The target was a beta-lactamase hydrolase-like protein phosphatase-like domain-containing protein from Gammaproteobacteria.

Target sequence: MSLSIPNLLFVEPNHYAGGYVSPEALEQVKAAGITHVIDMLPDNEHGGFDEAGLAGELGLFYAHLPILGGHDLSRDNAEALDRLLAEAGDSKVLVHCMSGNRVGALFALRAHWVQGLPAVEALQVGRRYGLTKLEPLVIQLIGL

Starting minibinder sequence: SLAGYLLSDAIDDLAVLKVLFGSSSDKYQQIAKYIEKLKKADDEEAKIIYKKIEKLIEELKEENQ

Co-folded model of the target and the binder:
């Protein structure tokens, strides 16, 4: 099943990380057997699309964890991501923003601040989840 | 939408510029102002604004060589 989501990555065993999710893509997400969506777009990046509403109609678990700027790349939000992933357990989860970059950044911070991985290993986790442009910011935040 | 993509990209650019060069320069502040305009732009306006942001980013990088 093809998902029309930019920069989509699969990280074993059950995580998908990517960019913008259109209404059409959200239908594909449901059809692909993904059951949980963590939406990291701030409200002003949705373009008027009610993602939460459609997710509800499709029977998807939906959580909104908006990451607007560098201040939102915080320990509190890394902890929130960790709790949401724990609630999903082994279910297939999509975590998305606009390009996937903020997703990768927050996964790096979760790996270091919440899971206790050494900073170098946590940075590699971020890269697996889509971290590219924001890497210098993550490097600074985790003390490399 | 294109405007949404360009906004997200510009916000990320600004966050990186702050790490690399700080936030005190006139060019940094100009980029931040253009990002506020970009929040209200349609796709065609967004292209124009983003080109201005790209130019300012390049100039800021040149100033810090």
């Amino acid at each position: 099943m093809s998902l029309s989501i930019p920069n989509l990555l699969f990280v074993e065993p059950n995580h998908y990380a990517g960019g913008y999710v259109s209404p059409e893509a959200l239908e594909q997400v449901k059809a692909a057997g993904i059951t949980h969506v963590i939406d990291m777009l701030p409200d002003n990046e949705h373009g008027g699309f009610d993602e939460a509403g459609l997710a509800g109609e499709l029977g998807l678990f939906y959580a909104h964890l908006p990451i607007l700027g560098g201040h939102d790349l915080s320990r509190d939000n890394a902890e929130a991501l960790d709790r949401l992933l724990a609630e999903a357990g082994d279910s297939k989860v999509l975590v998305h923003c606009m390009s996937g970059n903020r997703v990768g950044a927050l996964f790096a911070l979760r790996a270091h601040w919440v899971q206790g991985l050494p900073a170098v290993e946590a940075l590699q986790v971020g890269r697996r989840y889509g971290l590219t442009k924001l890497e210098p910011l993550v490097i600074q935040l985790i003390g490399l | 939408s294109l405007a949404g993509y360009l906004l997200s990209d510009a916000i990320d650019d600004l966050a990186v510029l702050k790490v690399l060069f700080g936030s005190s320069s006139d060019k940094y502040q100009q980029i931040a102002k253009y990002i506020e305009k970009l929040k209200k732009a349609d796709d065609e306006e967004a292209k124009i604004i983003y080109k201005k942001i790209e130019k300012l980013i390049e100039e800021l990088k040149e100033e810090n060589q």

All structures and effects on binding came from a computer model's assessment of the interface, not from measurement.

The first trial put phenylalanine in place of the binder's Tyr5, arginine in place of Leu7 and alanine in place of Val19, and left the predicted stability of the complex about unchanged. All three lay on the first helix. Phe5 packed against the target's Met98 as tyrosine had, and Arg7 only grazed target Asn44. Ala19 gave up valine's packing on target Leu137 and Gln140 but made a backbone hydrogen bond to Gln140. The starting design remained the reference.

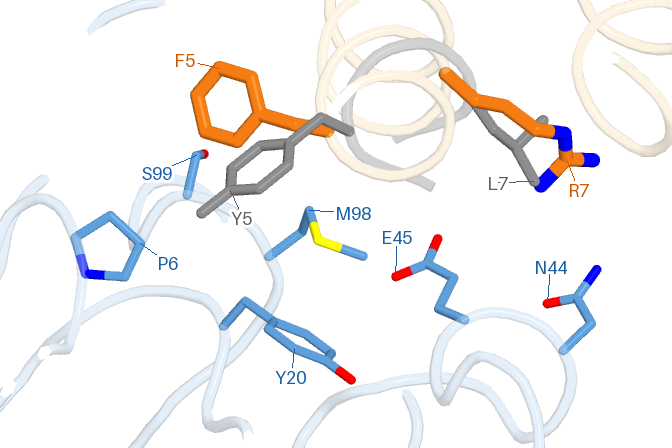
Phenylalanine at 5 and arginine at 7 near target Met98, Asn44 and Glu45, with old side chains gray, new ones orange and target residues blue. The close-ups each come from a single predicted structure, whose polar contacts are dashed; some don't hold up in repeat predictions, and the text doesn't count them.

Alanine in place of Gly4, in trial 2, was predicted to stabilize the complex. Glycine had just brushed the target's Met98, and alanine also reached lightly toward target Glu45, although the binder's Val16 lost its packing on target Lys133. Such faint contact explained little, so alanine's greater preference for a helix may have contributed. This design became the reference.

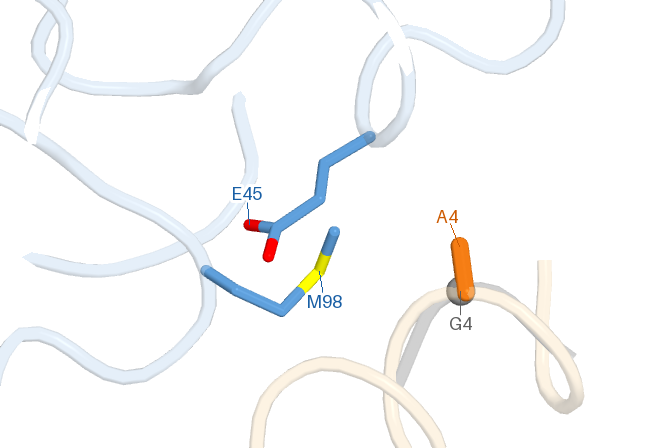
Alanine in place of Gly4, beside target Glu45 and Met98.

Trial 3 placed lysine where Tyr5 had been, and destabilization was predicted. The ring had rested on the target's Met98, whereas lysine found no steady partner. The binder shifted, picking up some contacts but losing others, including the salt bridge from its Asp9 to target Lys133. Packing on the methionine seemed to help hold the helix in position.

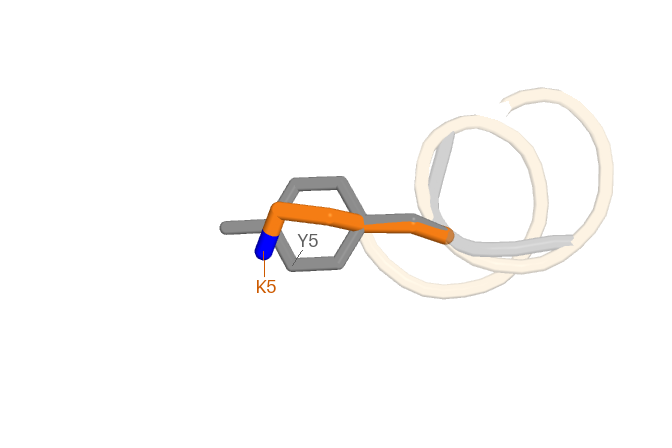
Lysine in place of Tyr5, with the old binder laid onto the new pose.

Histidine in place of Tyr5, valine in place of Ala15 and threonine in place of Val19, combined in trial 4, were predicted to destabilize the complex. The binder could not be placed reliably, so the new contacts were unknown. Threonine put a hydroxyl where valine had met the target's Leu137, and Val15 added bulk near target Gly70, but no single substitution could be blamed.

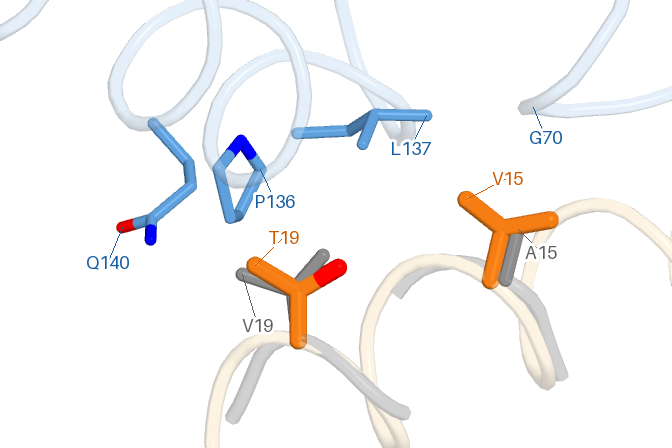
Threonine at 19 and valine at 15, laid onto the earlier pose near target Gly70, Leu137 and Gln140.

In trial 5, glutamate replaced Asp12, alanine replaced Asp13 and serine replaced Ala15. The prediction was a strongly destabilized complex with no dependable binding position. In the reference, Asp12 had formed a salt bridge with the target's Arg102, and Asp13 with target Lys133. Lengthening one acid and removing the other plausibly disturbed both pairings.

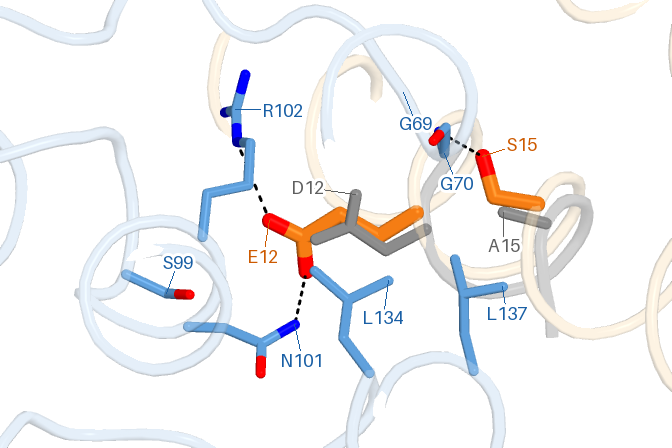
Glutamate at 12 and serine at 15 near target Gly70, Arg102 and Leu134.

Trial 6 tested alanine in place of Val19 alone, which was predicted to destabilize the complex greatly. Valine had packed on the target's Leu137 and Gln140, and without it no convincing arrangement emerged. Lost nonpolar contact was a likely cause, yet the same substitution had been tolerated in trial 1, alongside Gly4, Phe5 and Arg7. Its cost evidently depended on the rest of the helix.

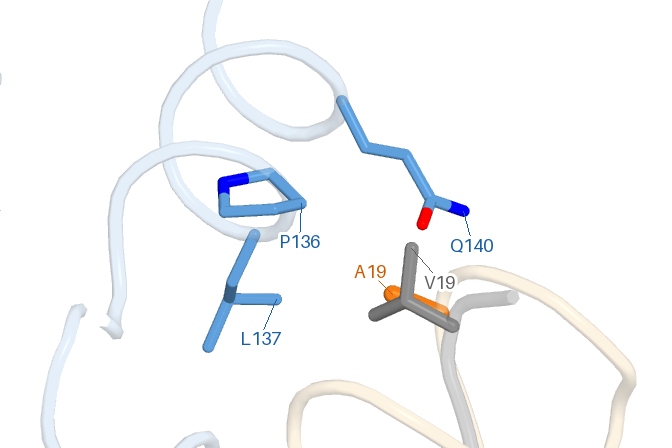
Alanine in place of Val19, near target Pro136, Leu137 and Gln140.

With methionine in place of Tyr5, asparagine in place of Asp9 and valine in place of Ala15, trial 7 gave a large predicted destabilization. The binder's position was again uncertain. Asparagine lacked the charge that had paired Asp9 with the target's Lys133. Both designs carrying Val15 had now fared poorly, perhaps through crowding near target Gly70, though neither isolated it.

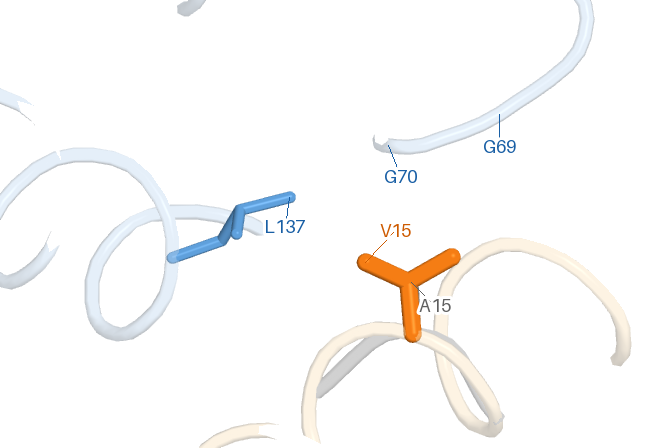
Valine in place of Ala15, laid onto the earlier pose near target Gly69, Gly70 and Leu137.

Aspartate in place of Ala15, in trial 8, was predicted to stabilize the complex greatly. Alanine had made only glancing contact with the target's Gly70 and Leu137, but aspartate formed a hydrogen bond to the Gly70 backbone. A short carboxylate is a good partner for an exposed backbone amide, and this one appeared to seat the neighboring helix more closely. The binder's Asp12 gained a hydrogen bond to target Asn101, and both Asp12 and Val16 now packed on target Lys133. The design became the reference.

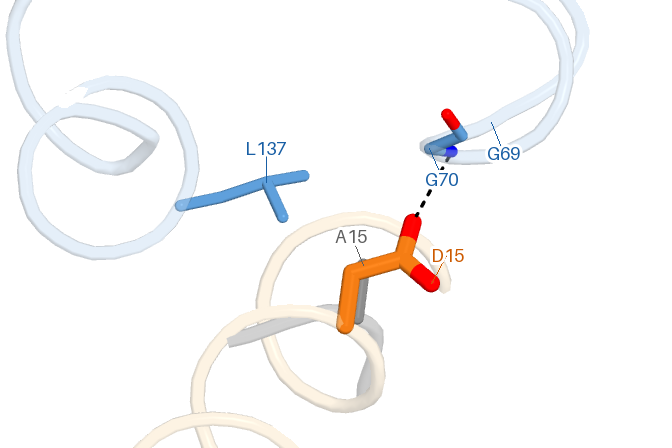
Aspartate in place of Ala15, beside target Gly69, Gly70 and Leu137.

Trial 9 introduced arginine in place of Tyr5, threonine in place of Lys40 and leucine in place of Ile49, together predicted to destabilize the complex. Unlike the earlier lysine, arginine kept the packing on the target's Met98. Positions 40 and 49, on the binder's second and third helices, had no steady target contact before or after, so the contacts left the loss unexplained.

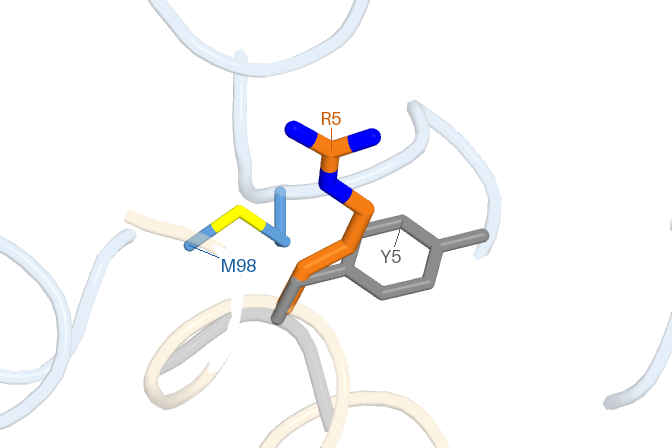
Arginine in place of Tyr5, beside target Met98.

Arginine in place of Tyr5 returned in trial 10, with threonine in place of Ile11 and tyrosine in place of Phe21, and the set was predicted to stabilize the complex. Arg5 lay against the target's Met98, perhaps helped by a flat guanidinium group that can pack somewhat like a ring. Thr11 skimmed target Leu68, Gly69 and Arg102 as isoleucine had, and position 21 still had no lasting contact. The binder's Asp9 traded its salt bridge with target Lys133 for a backbone hydrogen bond, and Asp12 lost packing on target Arg102. Nothing here clearly accounted for the gain, and all three substitutions entered the reference.

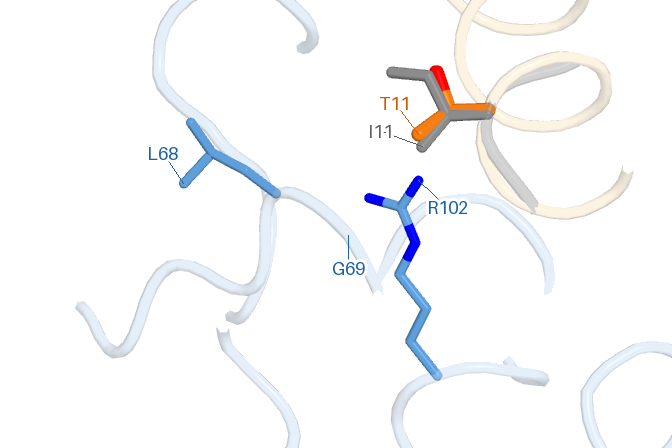
Threonine in place of Ile11, near target Leu68, Gly69 and Arg102.

Trial 11 combined glycine in place of Ala4, leucine in place of Val16 and isoleucine in place of Leu20. Severe destabilization was predicted, and the binder had no trustworthy placement. Ala4 had by now been packing on the target's Glu45, while Val16 had fitted against target Lys133, Leu134 and Pro136, and Leu20 had grazed that proline. Undoing the helpful alanine probably hurt, and leucine may have been too long for the valine's site.

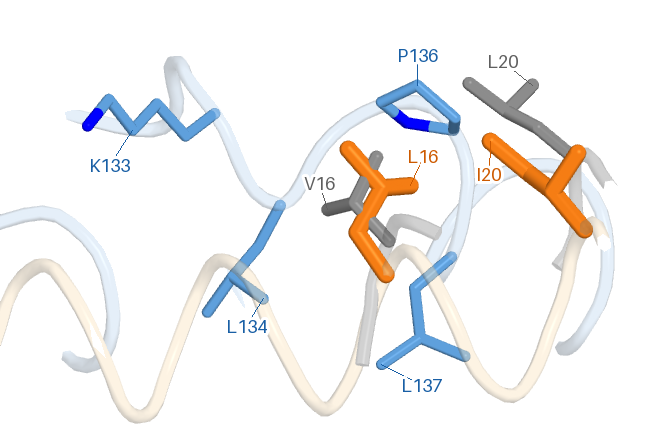
Leucine at 16 and isoleucine at 20 near target Lys133, Leu134 and Pro136.

Valine in place of Ile48, in trial 12, had essentially no predicted effect on stability. Neither residue made steady contact with the target from the third helix. The binder's Asp12 regained its packing on target Arg102 without evident benefit, and the reference stood.

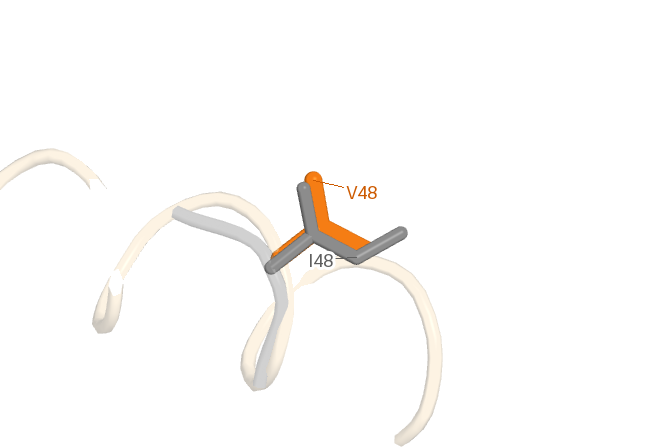
Valine in place of Ile48, with no target residue nearby.

For tyrosine in place of Ala4, trial 13 predicted a much less stable complex. The alanine had sat against the target's Glu45, whereas the ring packed on target Met98 and the binder shifted. Farther along the helix, Asp12 lost its salt bridge to target Arg102 and Val19 its contact with target Pro136. The site seemed to have room for a methyl group but not for a ring.

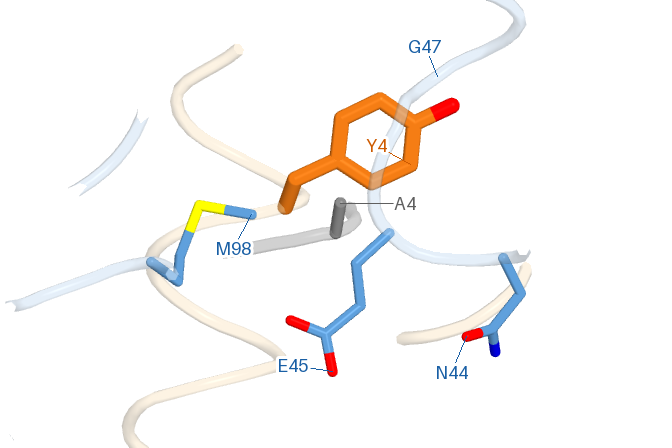
Tyrosine in place of Ala4, near target Asn44, Glu45 and Met98.

Histidine in place of Leu6, lysine in place of Ser24 and valine in place of Ile48 made up trial 14 and were predicted to stabilize the complex. None of these positions held a steady target contact, before or after. However, the binder's Asp9 recovered its salt bridge to target Lys133, and Asp12 packed on target Arg102 again. Since Val48 alone had been neutral, an indirect effect involving His6 or loop residue Lys24 seemed likely. All three were carried into the reference.

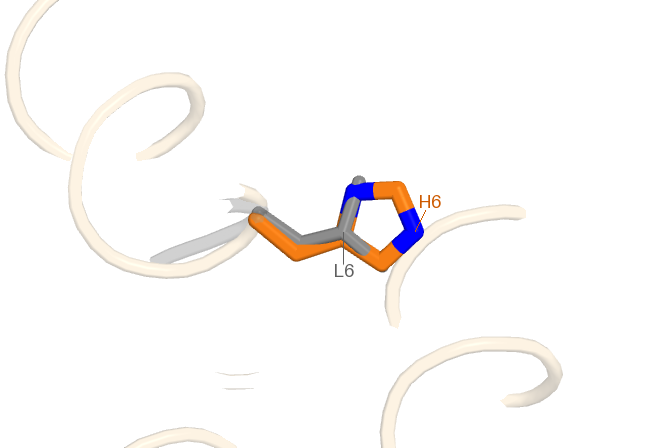
Histidine in place of Leu6, with no target residue nearby.

Trial 15 put tyrosine in place of Asp12 and was predicted to destabilize the complex sharply. The aspartate had made a salt bridge with the target's Arg102, hydrogen bonded to target Asn101 and packed on target Lys133 and Leu134. A bulky neutral ring could hardly have reproduced that network, and no reliable binding arrangement was found.

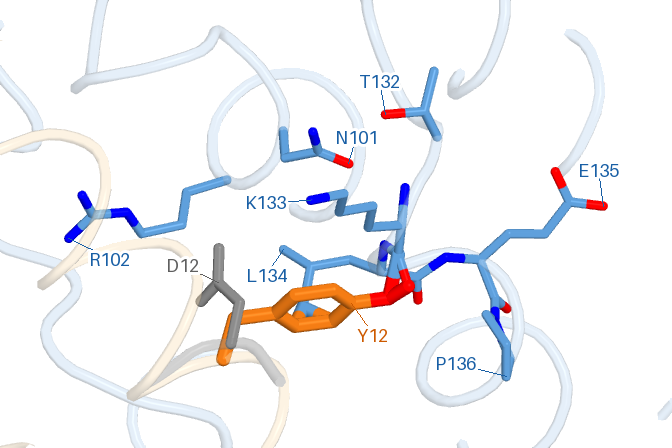
Tyrosine in place of Asp12, among target Asn101, Arg102, Lys133 and Leu134.

In trial 16, isoleucine took the place of Leu7, asparagine of Asp15 and glutamine of Lys39, with a predicted loss of stability. Ile7 added target Glu45 to leucine's contact with target Asn44, and Gln39 also packed on Asn44. Asn15, however, lost the hydrogen bond to the target's Gly70 backbone, and the binder's Asp9 lost its salt bridge to target Lys133. These polar losses apparently outweighed the extra packing.

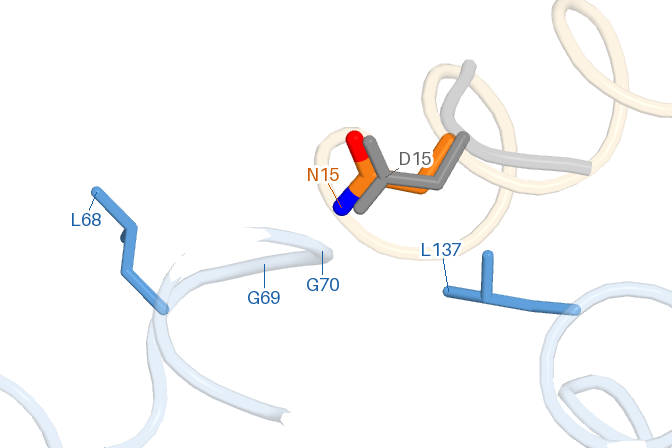
Asparagine in place of Asp15, near target Leu68, Gly69, Gly70 and Leu137.

Glutamates in place of Asp9 and Asp13, with serine in place of Asp15, were predicted in trial 17 to destabilize the complex markedly. Glu13 preserved the salt bridge to the target's Lys133, but Glu9 lost both its salt bridge and its backbone hydrogen bond to that lysine. Ser15 still hydrogen bonded to target Gly70, so that bond alone was not enough. The reach of the acid at 9, the charge at 15, or both may have mattered.

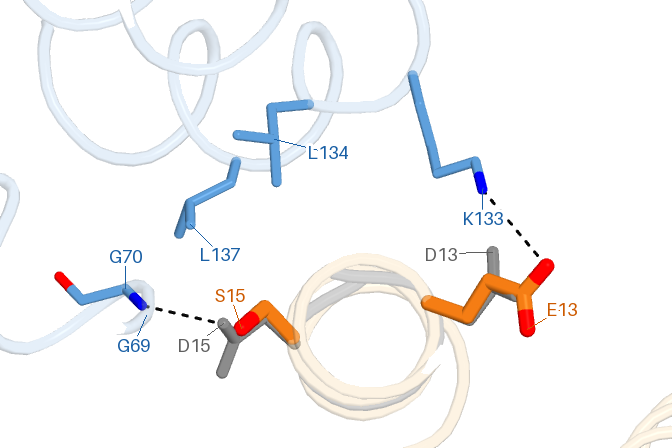
Serine at 15 and glutamate at 13 near target Gly70, Lys133 and Leu137.

Trial 18 used valine in place of Ala4, tyrosine in place of Ser8 and phenylalanine in place of Val19, and a far less stable complex was predicted. The binder adopted a different position. Val4 no longer packed on the target's Glu45, and Tyr8 lost serine's hydrogen bond to that residue and its packing on target Met98. Phe19 left target Pro136, Leu137 and Gln140 for a site around target Ile67 to Gly70 and Arg102. The three larger side chains together appeared incompatible with the close approach of the helix.

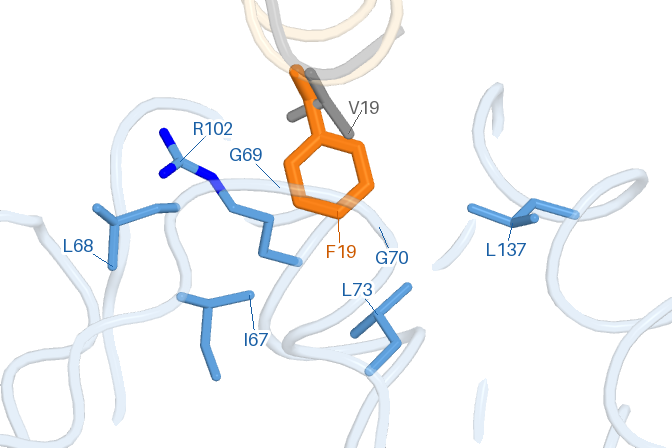
Phenylalanine in place of Val19 near target Ile67, Leu68, Gly70 and Arg102, with the old binder laid onto the new pose.

Serine in place of Ala10, leucine in place of Ile49 and lysine in place of Glu58, in trial 19, left predicted stability much as it was. None of the three engaged the target steadily in either design, and the reference was kept.

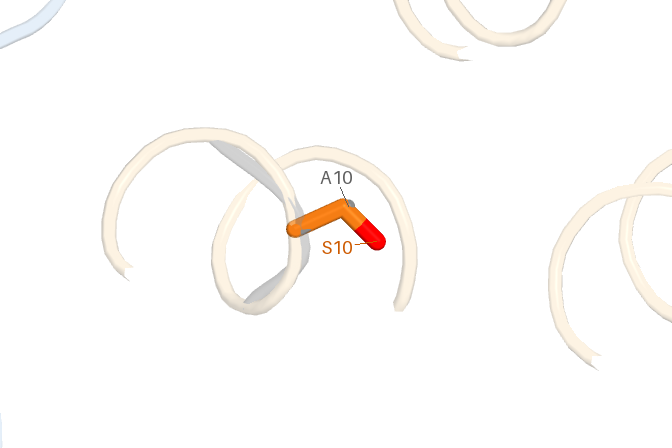
Serine in place of Ala10, with no target residue nearby.

The best design was therefore that of trial 14, carrying Ala4, Arg5, His6, Thr11, Asp15, Tyr21, Lys24 and Val48. Its interface was modelled with confidence, and it was predicted to form a far more stable complex than the starting design.

Final minibinder sequence: SLAARHLSDATDDLDVLKVLYGSKSDKYQQIAKYIEKLKKADDEEAKVIYKKIEKLIEELKEENQ

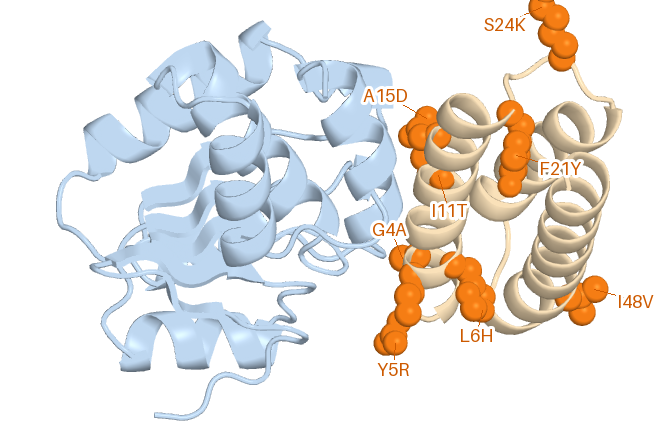
The final complex, with the target pale blue, the binder pale orange and the side chains that differ from the start as orange spheres.

Overall, the predictions favored a closely seated first helix with short acidic side chains at its center. The binder's Asp12 engaged target Arg102 and Asn101, its Asp9 and Asp13 paired with target Lys133, and its Asp15, the most helpful single substitution, bonded to the backbone of target Gly70. On one side, they favored alanine at binder position 4 against target Glu45, a side chain at 5 that stayed on target Met98, such as an aromatic ring or arginine, and retention of Leu7 by target Asn44 and Ser8 by Glu45. On the other, the binder's Val16 and Val19 supplied compact nonpolar packing along target Lys133, Leu134, Pro136, Leu137 and Gln140.

The predictions disfavored tyrosine at binder position 4 or 12, lysine at 5 and, in at least one background, alanine at 19. Designs that neutralized or lengthened the central aspartates, or enlarged Ser8 or the two valines, also fared poorly, although that evidence came mostly from combined substitutions.